Biochemist: The target is ribosomal-protein-alanine N-acetyltransferase from Bacillaceae, possibly just one domain of it, and the binder is a nanobody.

Target sequence: MSYKFSVMTQKQAETIAFNWHYDDDYSFYDMEADEEDLKEFLDPIARGSSTYAVFNDDDLIGFFSINKVDDQTFDIGLGMRPDLTGKGKGLEFLEEGINFVKAT

Starting nanobody: QVQLQESGGGLVQPGGSLRLSCAASGFTVSTYIMGWFRQAPGKEREFVAASILNDLLTNYADSVKGRFTISTDNAKNTVYLQMNSLNSGDTAVYYCAARPPFPVIRSLRGGYAYWGQGTQVTVSS

Here is the predicted structure of the unmutated complex.
């Protein structure tokens, strides 16, 4: 499966931050559930250019961020759109994100 | 039922090596984020290392970079921590931890849901 990655725009960040809500048991995954994460995610400078919106065709399906600290250490963040979770696609999404970063 | 069982701890001289093992059951280690943590007496538990997707990506604490290596063995459903060039600052109880990669990862150093009972590593002269 082939996903498209593009540097996240402010409008996309706002959509994810305010419209993506997980089921009750997983609502702590909402961006709004952690005020410090929300602030960082909405700030274009703090978010930087290593946070990507992820698309399947024209459909925004997730986000992925990765920073290489050194050859042995990477920081990553990711999330899939809530309605896509629980359908067995999580490993594929993670693998595609990792492969994207390694190719660039 | 998820279980993590650490082994391989012991007493070692400074400069020595140990390999810790974490046998997992109830899930497949290649589909989880696997981590090692440690806790010295009187200190907070601290992150040591993490592996994603059979070590496709790793993350190491600064204090162990170049000395410790996390690795996975899918056939044994086991995660290892190879510890080289040990010093007294490495004395701690070492814990294996696991979390699913889904639906959100905020940090590889947090969000771990499953923990082993720990194995003692003691570095003494």

What does the site look like?

Structural biologist: It spans the target's strands around F74 to M80, a largely hydrophobic helix face bearing L91, L94 and I98, the loop before that helix, and a patch around Y29. Numbering runs sequentially along each chain, not by an antibody scheme. All structures and binding effects here are predictions, and experiments might show something different.

Biochemist: Each round builds on the best design so far, the parent. What does the nanobody swap L56Q in CDR2 do?

Structural biologist: Predicted binding is stronger, so it enters the parent. Leucine rests against target I98 and hydrogen-bonds to target K102 through its backbone. Glutamine keeps the I98 contact and bonds to K102 with its side chain. An amide probably suits this boundary between hydrophobic surface and a charged lysine.

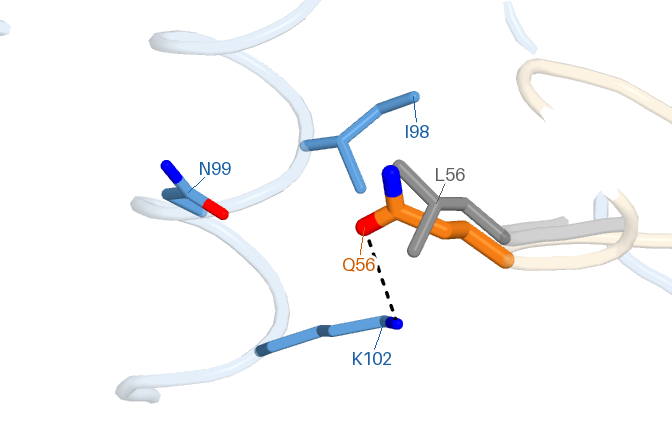
L56Q beside target I98 and K102, with the old side chain gray, the new one orange and target residues blue. Only one of the repeated predictions is pictured each time, with dashes for its possible hydrogen bonds; some don't hold up in repeat predictions, and the text doesn't count them.

Biochemist: And P103E, in CDR3?

Structural biologist: It is predicted to boost binding and is kept. Proline lies against target Y22, Y29 and T85. Glutamate preserves the backbone pairing with target M80, sits against M80, T85 and G90, and hydrogen-bonds to the backbone of G86, G88 and K89. That target loop seems to cradle the carboxylate, a good acceptor for backbone NH groups.

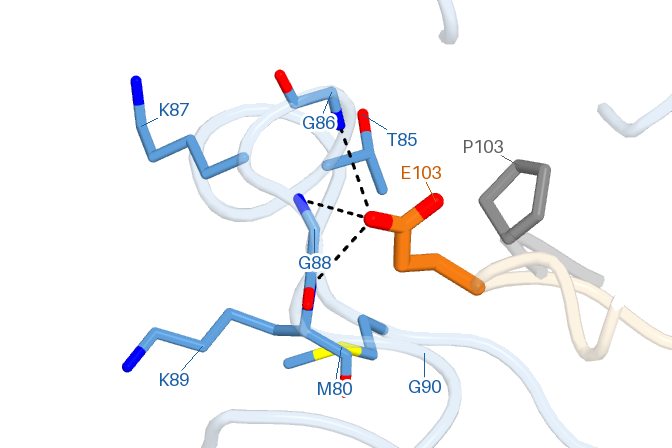
P103E with target M80 and the stretch from T85 to G90.

Biochemist: What about R106I, further along CDR3?

Structural biologist: Predicted binding is weaker, and arginine stays. Both residues touch target Y29, but elsewhere binder I52 loses target L94 and binder Q56 loses target I98. The local contact explains little. Removing a positive charge near target D37, its salt-bridge partner in the starting design, may matter.

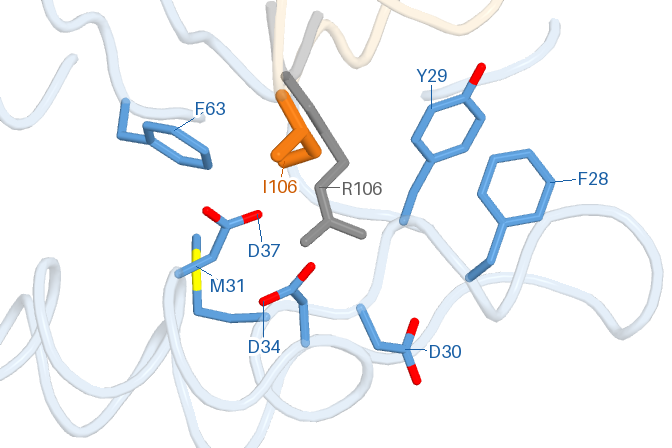
R106I near target Y29, M31 and D37.

Biochemist: How does E103Y+R106H fare?

Structural biologist: It is expected to be a weaker binder and is dropped. Tyrosine settles among target Y22, Y26, Y29 and T85, giving up the loop hydrogen bonds, while the pairing with target M80 passes to binder F102. Histidine meets target M31 and D37. Aromatic packing may be a poor trade for the glutamate's bonds, though either swap could be responsible.

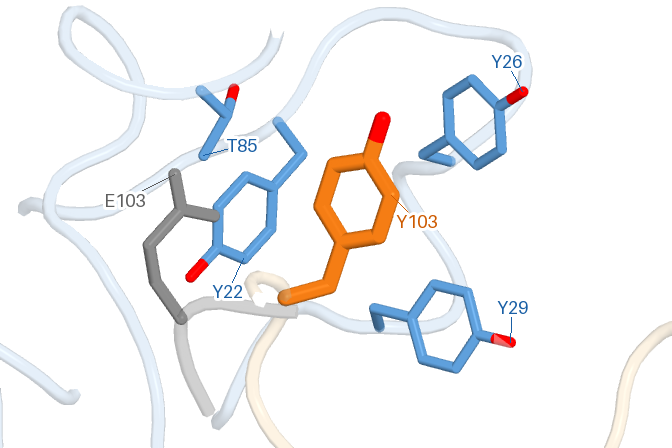
E103Y among target Y22, Y26, Y29 and T85, with the old binder laid onto the new pose.

Biochemist: And E103Q+R106K at the same positions?

Structural biologist: Predicted binding is far weaker, so the parent stands. The nanobody cannot be placed reliably, leaving no new contacts to interpret. Both swaps look conservative, yet glutamine removes the charge facing the target loop, and lysine lacks arginine's broad hydrogen-bonding group. Their effects can't be separated.

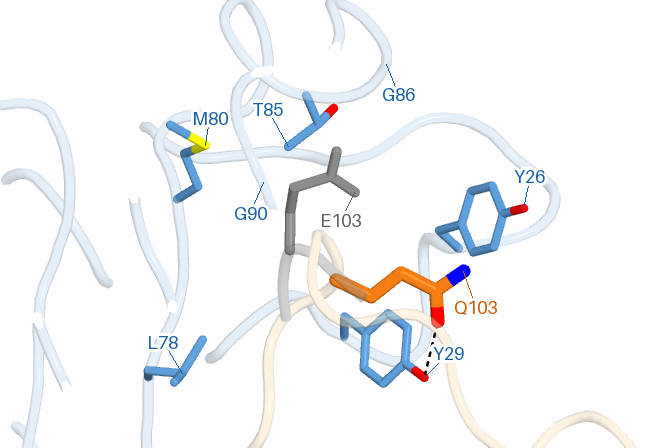
E103Q with target Y29, M80, T85 and G86.

Biochemist: What happens with P101M in CDR3?

Structural biologist: It is predicted to diminish binding, and proline remains. Proline nestles against target G90 and L91, whereas methionine reaches L91 and L94. My inference is that the compact ring fits the start of the target helix and steadies CDR3 in a way a flexible chain cannot.

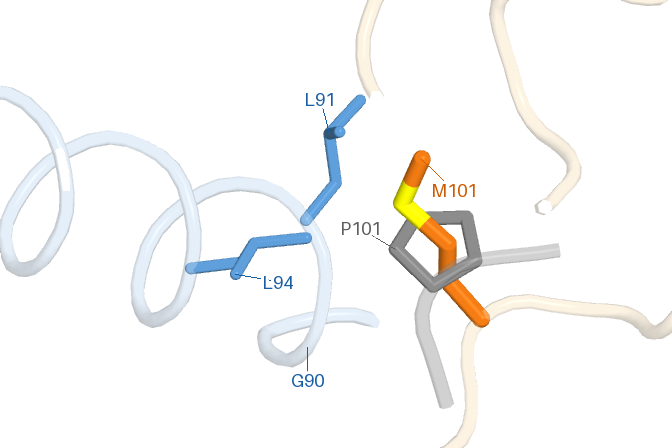
P101M beside target G90, L91 and L94.

Biochemist: What about L53K+L108G, spanning CDR2 and CDR3?

Structural biologist: This is expected to be a much weaker binder and is discarded. In the parent, binder L53 lies across target L91, L94, E95 and I98, and binder L108 covers target I76. The variant has no dependable pose. Losing hydrophobic packing in both places is a plausible cause, but neither swap is isolated.

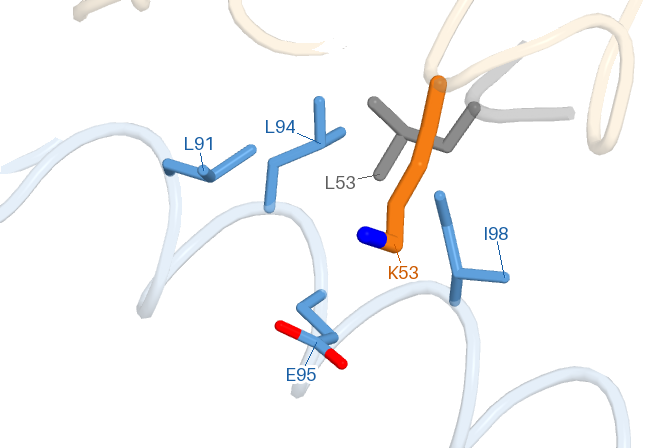
L53K with target L91, L94, E95 and I98.

Biochemist: And L53R alone?

Structural biologist: Predicted binding is weaker, so leucine stays. Arginine forms a salt bridge with target E95 and still touches L91 and I98, but lets go of L94. Binder E103 also loses its bonds to target G88 and K89. The new charge pair apparently doesn't repay those losses.

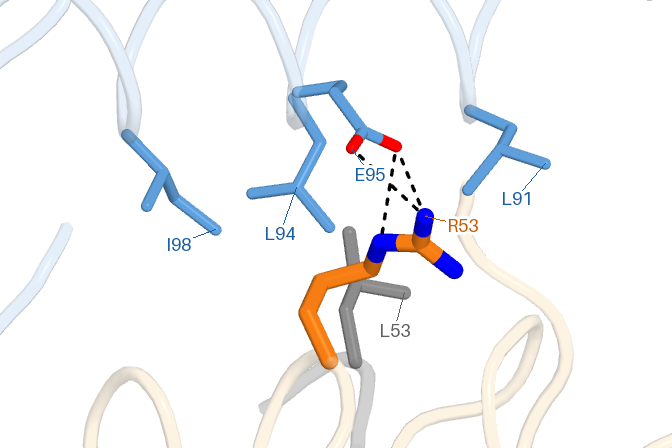
L53R beside target L91, L94, E95 and I98.

Biochemist: What does N59S+F102Y do, again across CDR2 and CDR3?

Structural biologist: Predicted binding is about the same, and neither swap is adopted. Serine retains asparagine's hydrogen bond to the target F74 backbone but drops the contacts with T73 and D75. Phenylalanine leans on target Y26 and Y29, while tyrosine only grazes Y29, L78 and G90. Either the lost contacts matter little or the swaps offset each other.

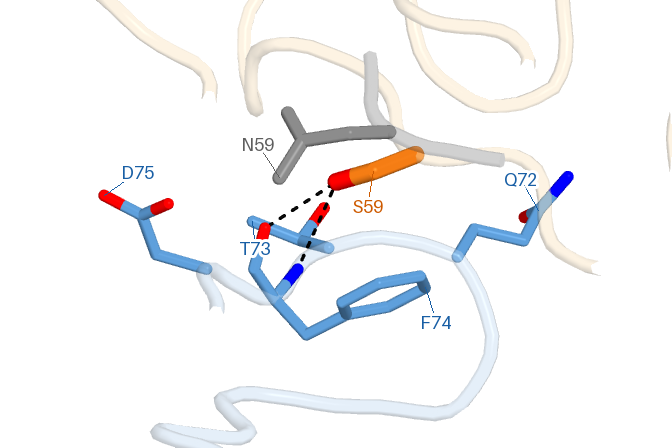
N59S along target Q72, T73, F74 and D75.

Biochemist: How about I52V+I105M, in those same loops?

Structural biologist: The pair is predicted to boost binding and makes the new parent. Valine keeps target L94 and exchanges I76 for I98. Methionine holds the backbone pairing and packing with target L78 while adding I76. Binder L57 also reaches I76, and binder S107 replaces N59 in bonding to target D75. The hydrophobic side chains may fit together better, but neither swap can take the credit alone.

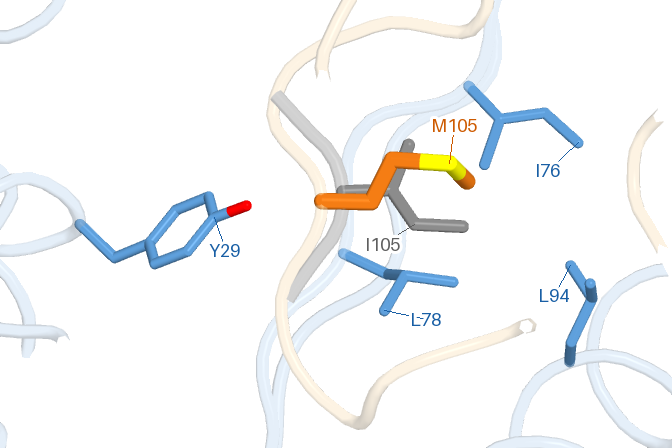
I105M among target Y29, I76, L78 and L94.

Biochemist: What comes of L53A in CDR2?

Structural biologist: Predicted binding is far weaker, and the swap is rejected. Alanine merely brushes target I98, where leucine spans L91, L94, E95 and I98. Together with the arginine and lysine rounds, this suggests that the helix face needs both bulk and hydrophobic character here.

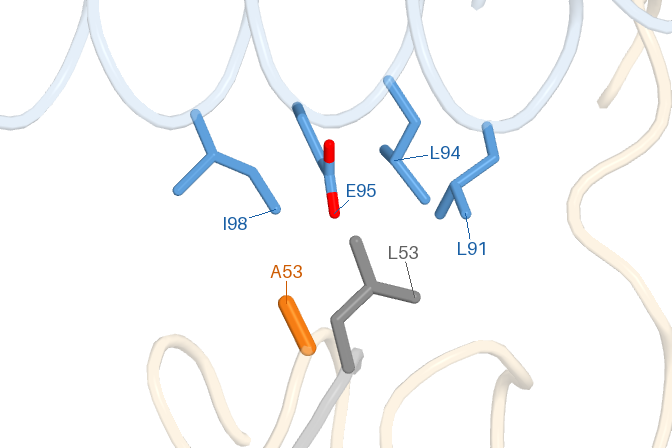
L53A opposite target L91, L94, E95 and I98.

Biochemist: And T58S, also in CDR2?

Structural biologist: Predicted binding is essentially unchanged, so threonine stays. Serine loses the hydrogen bond to the target Q72 backbone but maintains main-chain pairing with target F74. That pairing, which needs no particular side chain, is probably the more important part.

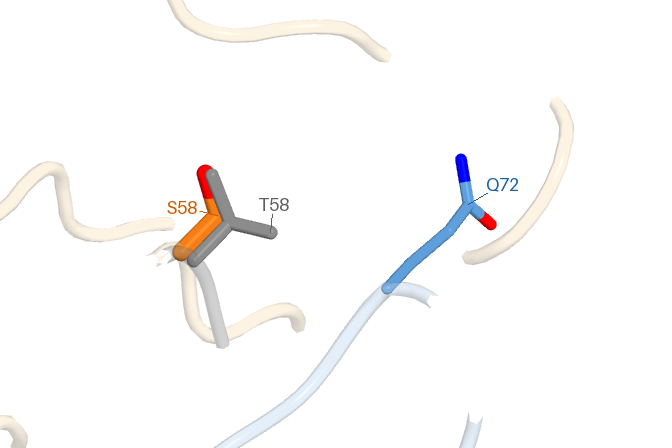
T58S next to target Q72.

Biochemist: What about Q56L+G110T?

Structural biologist: It is expected to be a weaker binder, and the parent is retained. Both residues at 56 touch target I98, and leucine regains its backbone bond to K102. Binder position 110, in CDR3, has no lasting target contact either way. The result agrees with the earlier preference for glutamine, but this parent's Q56 lacks the K102 bond, so the contacts don't explain it, and G110T may contribute.

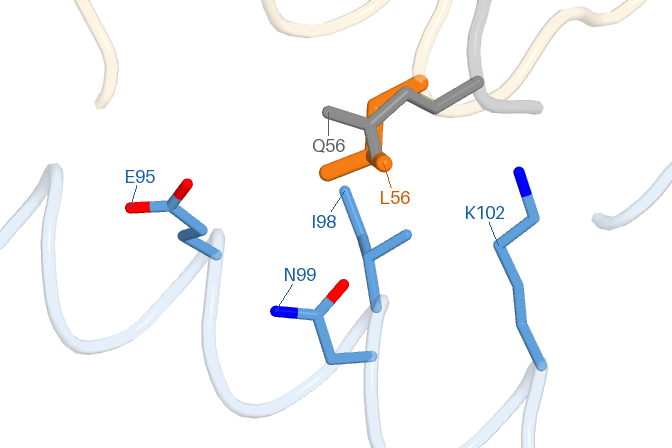
Q56L near target E95, I98 and K102.

Biochemist: How does V104I in CDR3 do?

Structural biologist: Predicted binding holds about level, and valine is kept. Both side chains sit against target Y22 and Y29, and isoleucine also reaches T85. There seems to be room for the extra carbon, without a clear reward for it.

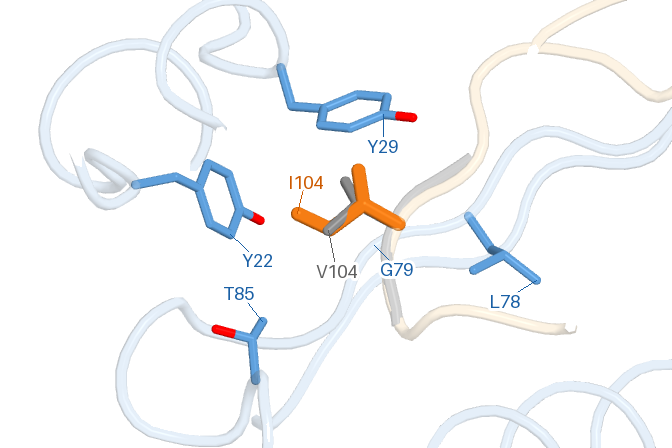
V104I with target Y22, Y29 and T85.

Biochemist: And P101L?

Structural biologist: It is predicted to diminish binding sharply and is set aside. Like methionine, leucine trades target G90 for L94 while keeping L91. Binder I33 loses target L94, binder L53 loses L91, and binder L57 loses I76. The branched chain may crowd its neighbours off the helix, besides removing proline's rigidity.

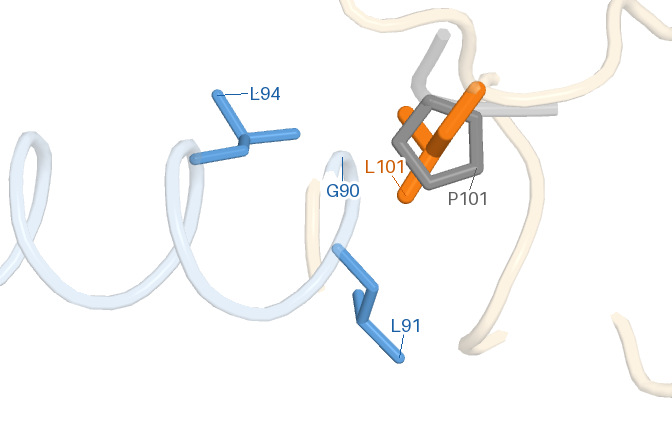
P101L against target G90, L91 and L94.

Biochemist: What does E103S do by itself?

Structural biologist: Predicted binding is much weaker, so glutamate stays. Serine touches only target Y29, and the M80 pairing and the bonds to target G88 and K89 disappear. This round isolates position 103 and supports the idea that the target loop favors glutamate's reach and charge.

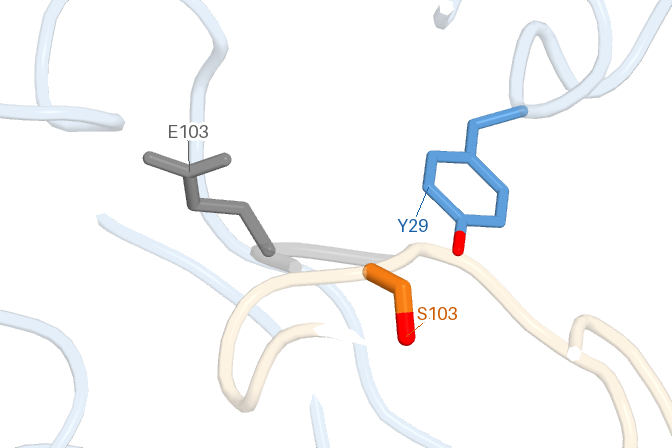
E103S beside target Y29, with the old binder laid onto the new pose.

Biochemist: What about N59R in CDR2?

Structural biologist: It is expected to be a far weaker binder and is not carried forward. Asparagine fits against target T73 and F74 and bonds to the F74 backbone. With arginine, no trustworthy arrangement emerges. A long, charged chain may disrupt the close approach to that strand, though this is conjecture.

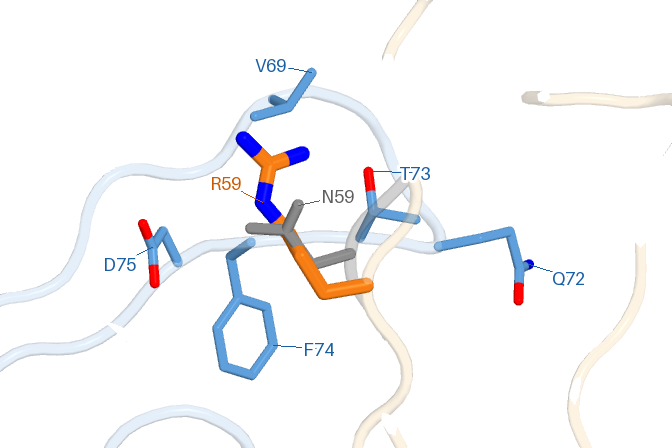
N59R near target V69, T73, F74 and D75.

Biochemist: And N59S on its own?

Structural biologist: Predicted binding barely moves, and asparagine remains. Serine preserves the bond to the target F74 backbone but gives up packing against T73 and F74, and binder Y60 loses its bond to T73. A small polar residue appears sufficient here.

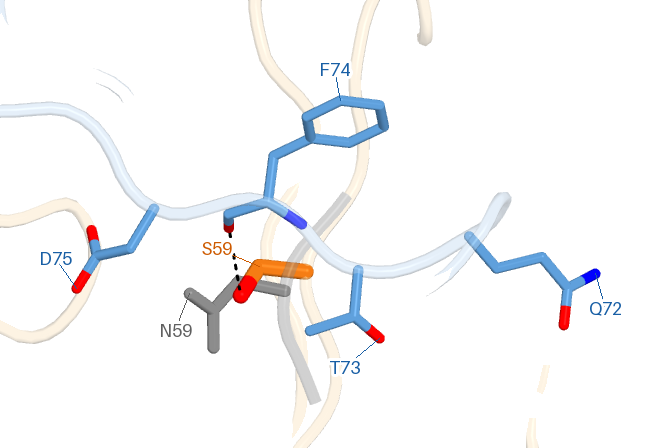
N59S beside target Q72, T73, F74 and D75.

Biochemist: Which design comes out best overall?

Structural biologist: The one carrying I52V+L56Q+P103E+I105M. Its predicted binding is far stronger than the starting nanobody's, with moderate confidence in the modelled interface.

Final nanobody: QVQLQESGGGLVQPGGSLRLSCAASGFTVSTYIMGWFRQAPGKEREFVAASVLNDQLTNYADSVKGRFTISTDNAKNTVYLQMNSLNSGDTAVYYCAARPPFEVMRSLRGGYAYWGQGTQVTVSS

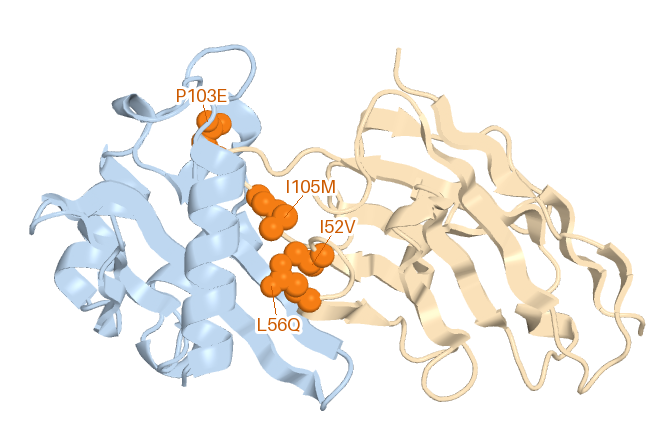
The whole final complex, with the target pale blue, the binder pale orange and the side chains changed by I52V+L56Q+P103E+I105M as orange spheres.

Biochemist: So what does this target want from a binder?

Structural biologist: The predictions favor backbone pairing from binder positions 58, 105 and 103 to target F74, L78 and M80, with glutamate at 103 bonding to the target backbone around G88 and K89. They favor hydrophobic cover for the target's helix face and I76: leucine at binder 53, proline at 101, and valine at 52 together with methionine at 105. Glutamine suits binder 56, and arginine suits 106, which in the final model bonds to the target backbone from F28 to D30 and forms a salt bridge with D37.

Serine is tolerated at binder 58 or 59, as is isoleucine at 104. The predictions argue against shrinking or charging 53, putting a larger hydrophobic chain at 101, removing the carboxylate at 103, or placing isoleucine at 106 or arginine at 59.